# A minibinder for a *Moraxella lacunata* restriction endonuclease

The target was a restriction endonuclease from *Moraxella lacunata*, possibly a single domain of it.

Target sequence: MFMDCSKTKQDFENFVENHLGADKLKQLKNIHRGGINNLKGAQYEQYYLLFKTFEIANNATLDLSKQYLETQVYGFVDDIAYIDKQNNIKYSYQAKNSNGQTADWNNEQEQRFLQQRKIDLDFFGFSDSYCYLLVSDISKADINKTKITHTNFTCEFFPCYTKVVDLLGHKPFKEYIYNLIEPNATLD

Starting binder: MDEEKLKMLAVIISIVENVVDRLKRNRENSIGLNPDRVIAWLESILAELKEDAEEVKEELEEEEE

Backbone model:
């Protein structure tokens, strides 16, 4: 988060330790190390980042100079973050780029989402915070949605593509591109 | 069809280039933000897009001949 230069990494770690406990600070550091070490397997997340870029660009109500994307953030839900400074809302995404059973919603994932929301509201000062589980299997997304009970948390389906050009087969992405071809579109 | 695909790729490339340029102009360190990784990811995607666009362009030129 670049919006508050008076807050440091140490201030953040102190907040986590004081308000969530030393075990959660250790968990936070382990999550971040794991995210950094997994950069080679990030294609699923990279393609979602591209998709999100165009989704944001397609929303005419947004001042694009106040919209920010981040990846591999220092946090409990760390794969991707979208920060809407215009409305002061943060969205965090945890990607499960497997079509196996490891993408199931569970208590550990819920606790990470709760902790992420707490730091977003109480340390970073966002007005609201949302957390998403991204899965590459639509049936798992549907099942996970039935298990998620918190109104700020949900599961989203995004297909696992192997080439960037294949995203043109994703109907929402293709529609965003068509809307931007119009002669009077002004993006940036 | 291939002309439409090339047009769509050109729009995507232009927009990604603009996003990368903005991120580079606005580089500032803060807690929980790492714009260098997003820049690197988008530049990698941009290289893929340009390669795909060249392939589509070559296919169109072969069809015209």

All structures and changes in binding described here were predicted, not measured.

## Hydrophobic faces of the binder's helices

With p.Val38Ile, in helix 2, the binder was predicted to hold the target less firmly. Val38 had rested against target Glu70 and Thr71. The variant could not be placed reliably, so crowding by the extra carbon was only a possible cause. The starting design remained the running best.

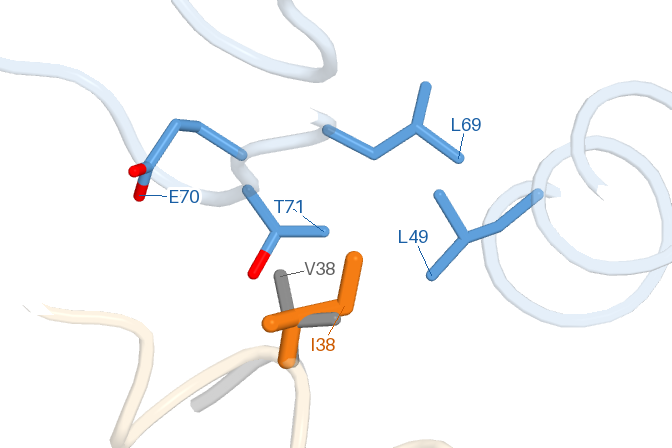
Binder p.Val38Ile, with the old side chain gray, the new one orange, and target Leu49, Leu69, Glu70 and Thr71 blue. Dashes in these pictures mark polar contacts in a single prediction; a bond that most other predictions lack is treated as absent in the text.

Our model estimated that p.Val11Tyr/p.Ile15Thr, in helix 1, diminished binding. Val11 had touched target Ile181, and Ile15 target Phe54, Leu180 and Leu187. Added bulk or polarity may have suited this greasy surface poorly, but no dependable structure emerged, and the pair was dropped.

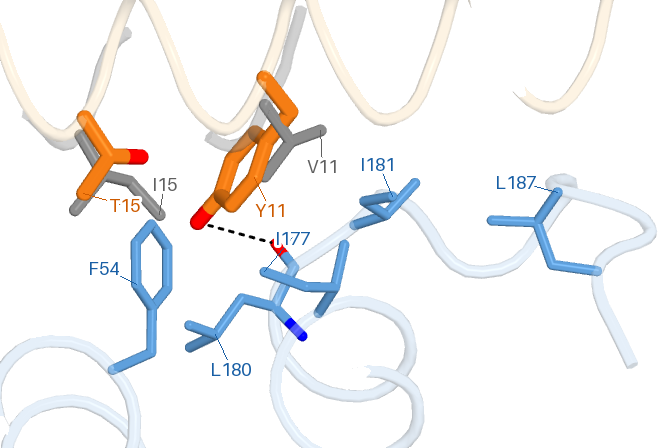
Binder p.Val11Tyr/p.Ile15Thr beside target Phe54, Leu180, Ile181 and Leu187.

With p.Met8Leu, in helix 1, the modelled binder appeared to bind more tightly, becoming the running best. Leucine kept methionine's contacts with target Leu168, Lys174 and Tyr178 but lost Ile177, while binder Glu55 gained a salt bridge to target Lys163. That bridge may have helped, as may a hydrophobic side chain with less flexibility to lose on binding.

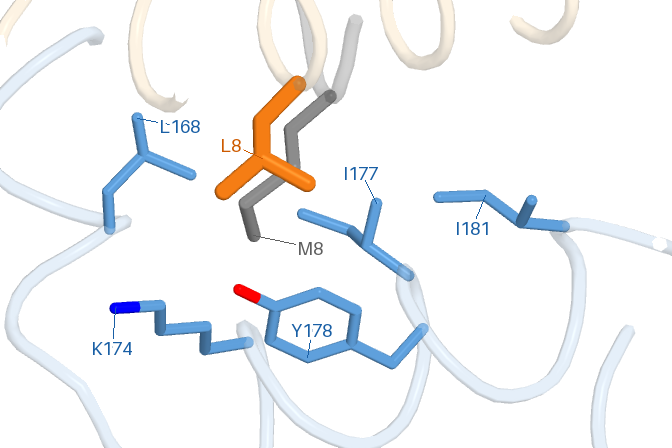
Binder p.Met8Leu among target Leu168, Lys174, Ile177 and Tyr178.

With p.Leu8Glu/p.Val38Ala, the binder was predicted to hold the target far less firmly, and both were discarded. No trustworthy arrangement was found. Glutamate may have buried a charge where leucine had met target Leu168 and Tyr178, and alanine may have left a gap at target Glu70 and Thr71; this step could not separate the two.

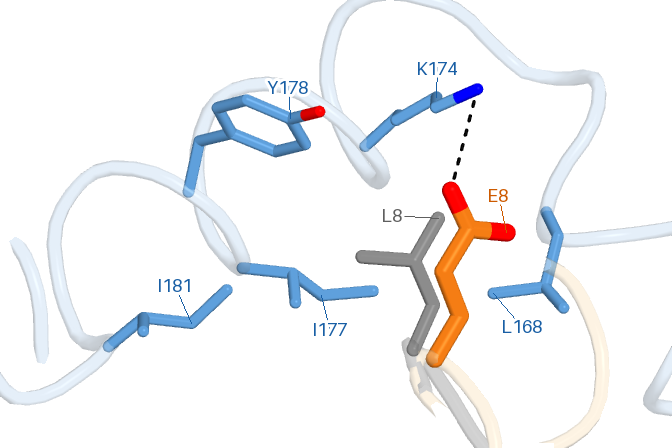
Binder p.Leu8Glu among target Leu168, Lys174 and Tyr178.

Our model estimated that p.Leu42Arg/p.Ile45Tyr, in helix 2, greatly diminished binding. Leu42 had covered target Leu49, and Ile45 target Gln46 and Leu50. The new geometry was uncertain, although a charge or a large ring could plausibly have disrupted packing against these leucines. Neither was kept.

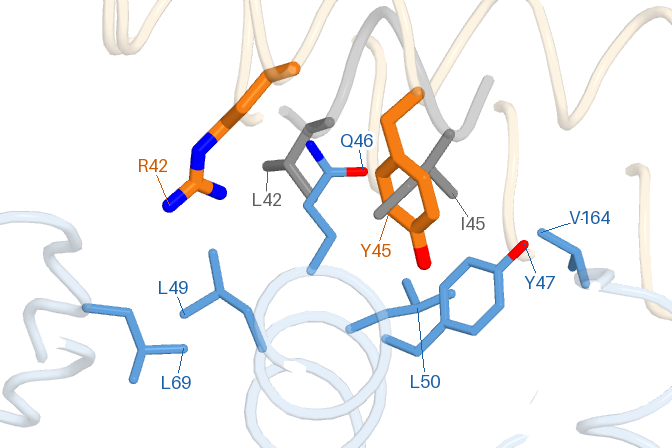
Binder p.Leu42Arg/p.Ile45Tyr near target Gln46, Leu49 and Leu50.

## The connecting loop and helix 2

With p.Leu33Val/p.Trp41Ala, the binder appeared in the prediction to bind more tightly, and both were carried forward. In the loop, valine retained target Tyr68 and Glu70 but gave up Met3. Trp41 had spanned target Ala42, Glu45, Gln46, Leu49 and Thr71, whereas alanine reached only Gln46. Binder Val38 also gained target Leu69. Removing bulk perhaps let the helix settle better, though neither substitution could be credited alone.

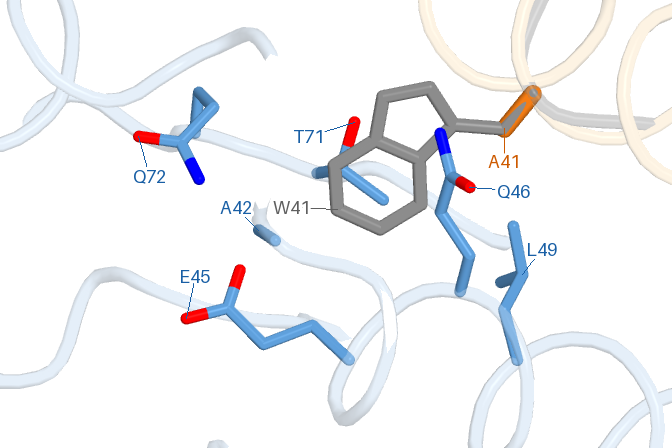
Binder p.Trp41Ala beside target Ala42, Glu45, Gln46, Leu49 and Thr71.

With p.Leu42Met, the binder was expected to hold the target about as firmly, so the running best stood. Leu42 by now only grazed target Thr53, while methionine lay against target Leu49. Binder Val16 and Val19 lost their respective contacts with target Phe54 and Thr53, possibly cancelling any benefit.

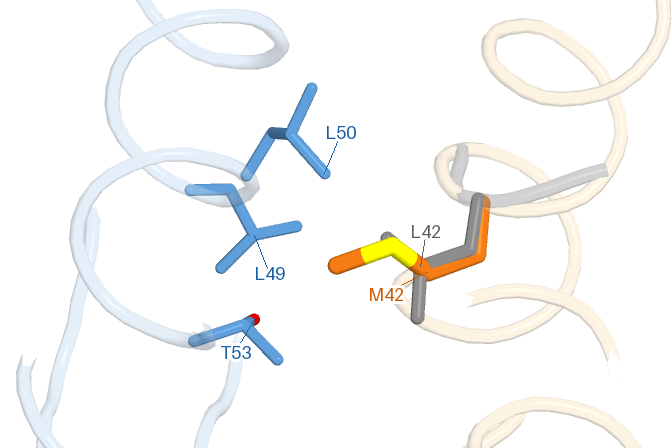
Binder p.Leu42Met near target Leu49, Leu50 and Thr53.

Our model estimated that p.Arg37Thr/p.Leu49Phe sharply diminished binding, and the pair was rejected. Arg37 had lain against target Gln72 and hydrogen-bonded to its backbone; threonine bonded to target Thr71 instead. At binder position 49, phenylalanine kept target Val164 and added Leu50. The loss of arginine's reach or strain from the ring may have outweighed these new contacts.

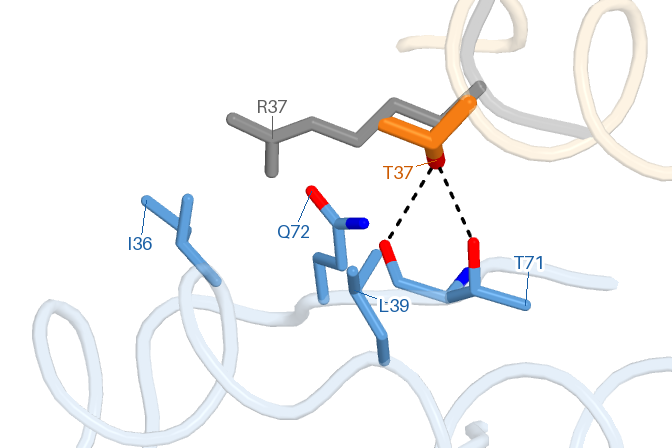
Binder p.Arg37Thr near target Ile36, Thr71 and Gln72.

With p.Glu48Ala, the modelled binder appeared to bind less tightly, so glutamate stayed. Alanine still touched target Val164 but lost both the hydrogen bond and the packing with target Tyr47. New hydrogen bonds, from binder Ile31's backbone to target Lys85 and from binder Asp52 to target Val164's backbone, apparently did not compensate.

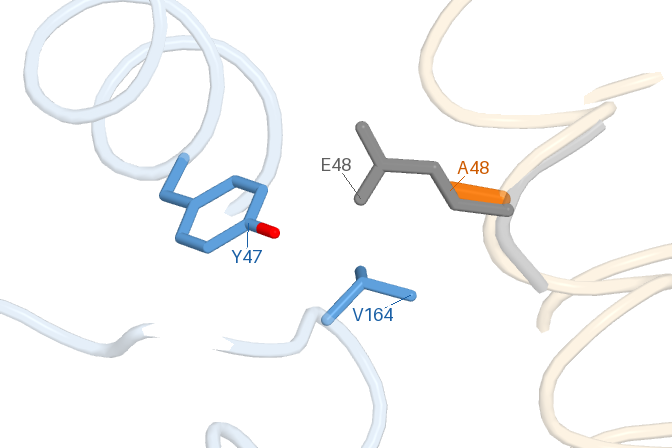
Binder p.Glu48Ala beside target Tyr47 and Val164.

## Along the target's helices

With p.Glu4Phe, early in helix 1, the binder's predicted hold was less firm, and the substitution was dropped. A hydrogen bond to target Tyr178 gave way to ring packing, and binder Leu9 lost target Leu168. A polar partner seemed to suit that tyrosine better here.

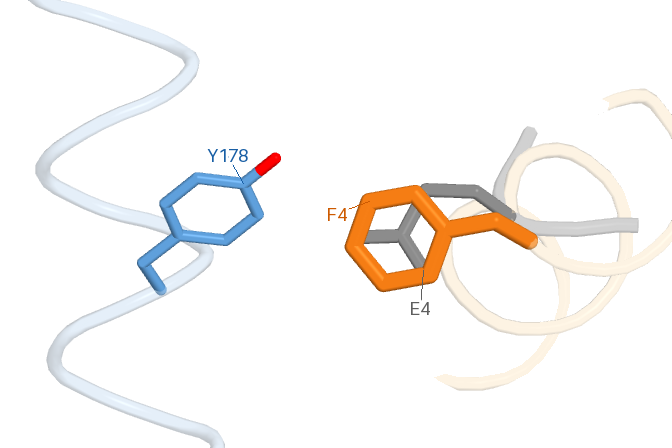
Binder p.Glu4Phe beside target Tyr178.

Our model estimated that p.Leu42Phe left binding essentially unchanged, and it was not adopted. Where leucine had skimmed target Thr53, the ring engaged both that residue and target Leu49. As with methionine, binder Val16 and Val19 lost target Phe54 and Thr53, suggesting an even trade between the helices.

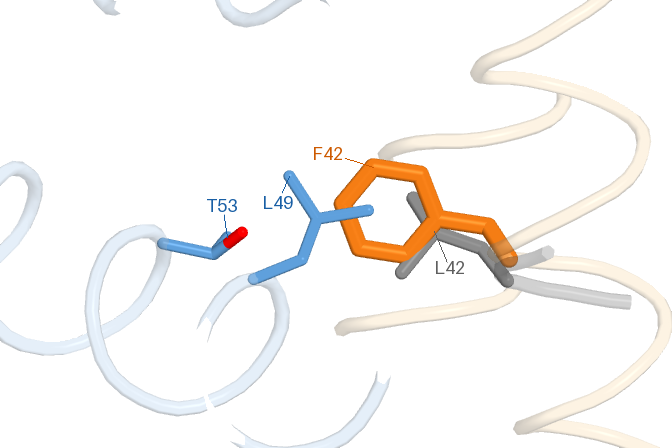
Binder p.Leu42Phe beside target Leu49 and Thr53.

With p.Leu8Phe, the binder appeared by computation to bind less tightly, so leucine remained. The ring kept target Leu168 and Lys174 and exchanged Tyr178 for Ile177 and Ile181, while binder Leu9 lost target Leu168. The site probably selected for shape as well as hydrophobicity.

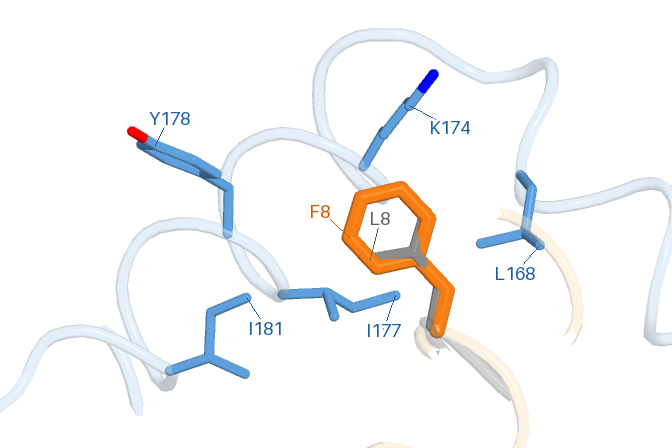
Binder p.Leu8Phe among target Leu168, Lys174, Ile177, Tyr178 and Ile181.

With p.Val16Leu, in helix 1, the binder was predicted to hold the target less firmly. Valine had touched target Phe54, whereas leucine met target Leu50 instead, perhaps because it was too long for the original space. Valine was retained.

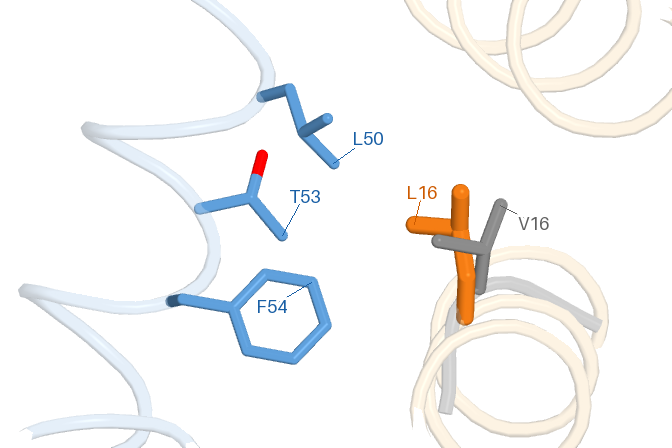
Binder p.Val16Leu near target Leu50, Thr53 and Phe54.

## Around target Val164 and the binder's loop

Our model estimated that p.Leu9Asn/p.Glu48Ile, one in each helix, severely diminished binding, and both were set aside. Leu9 had contacted target Val165 and Leu168, and Glu48 target Tyr47 and Val164. The complex could not be modelled with confidence, but asparagine presumably matched the hydrophobic patch poorly, and isoleucine's side chain could not replace glutamate's hydrogen bond.

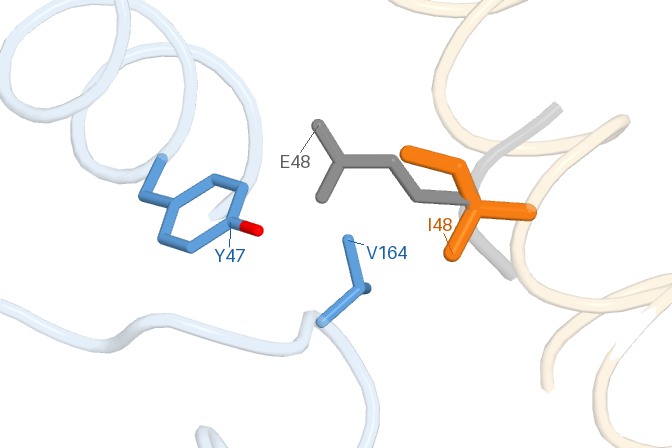
Binder p.Glu48Ile beside target Tyr47 and Val164.

With p.Val33Ala, the modelled binder appeared to bind less tightly, leaving the running best unchanged. The shortened loop residue kept target Glu70 but lost Tyr68, suggesting that a methyl group was too small to reach the ring that leucine and valine had both touched.

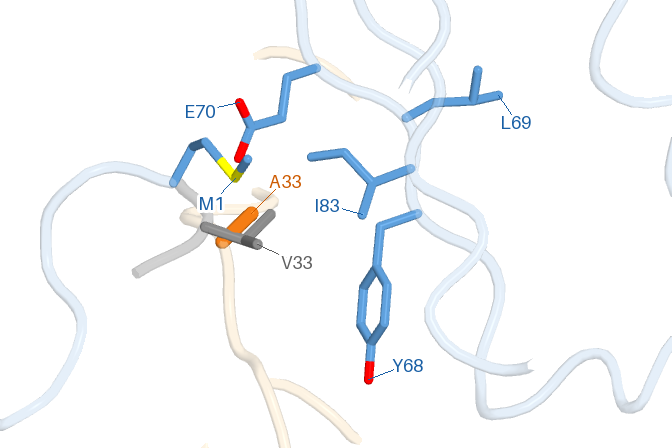
Binder p.Val33Ala near target Tyr68 and Glu70.

## Around target Thr53 and Phe54

With p.Ile15Val/p.Leu42Tyr, the binder was predicted to hold the target more firmly and became the running best. Val15 kept target Phe54 but lost Leu180. Tyr42 lay against target Leu49 and replaced leucine's glancing contact with a hydrogen bond to target Thr53. Binder Ile12 gained target Leu50, while binder Val16, Val19 and Val38 lost target Phe54, Thr53 and Leu69, respectively. Since phenylalanine at position 42 had been neutral, the hydroxyl was a plausible contributor, but this step did not isolate it from Val15.

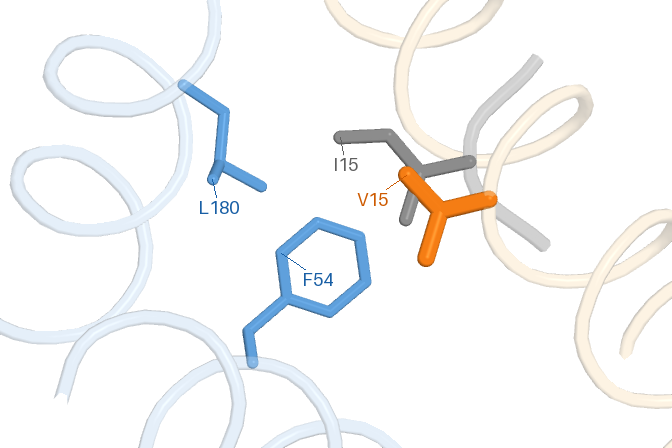
Binder p.Ile15Val beside target Phe54 and Leu180.

## The whole interface

The overall best design carried p.Met8Leu/p.Ile15Val/p.Leu33Val/p.Trp41Ala/p.Leu42Tyr. Its interface was modelled confidently, and its predicted binding was far better than the starting design's.

Final binder: MDEEKLKLLAVIISVVENVVDRLKRNRENSIGVNPDRVIAAYESILAELKEDAEEVKEELEEEEE

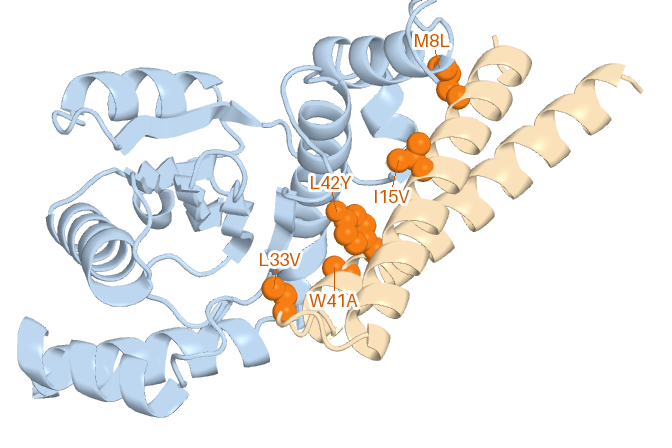
The final complex, with the target pale blue, the binder pale orange and side chains changed from the start as orange spheres.

The predictions favored a hydrophobic face of moderate-sized side chains. On helix 1, Leu8 and Leu9 covered the patch around target Leu168, while Val11, Ile12 and Val15 lined target Ile181, Ile177 and Phe54. On helix 2, Val38, Ile45 and Leu49 met target Leu49, Leu50 and Val164, respectively. Valine was preferred to leucine at binder position 16 and to alanine at 33, although neither position contacted the target in the final model.

They also favored specific polar partners: binder Glu4 for target Tyr178, Glu48 for target Tyr47 and, on evidence from paired substitutions, Arg37 for target Gln72 and Tyr42 for target Thr53. A small residue at binder position 41 was likewise supported only within a pair. Binder Asp52 and Glu55, never varied, bonded to the target's Lys163–Val165 stretch.

The predictions argued against extra bulk at binder positions 8, 16 and 38, against removing the hydrogen-bonding glutamates at 4 and 48 and, less directly, against adding charged or small polar residues to the hydrophobic face.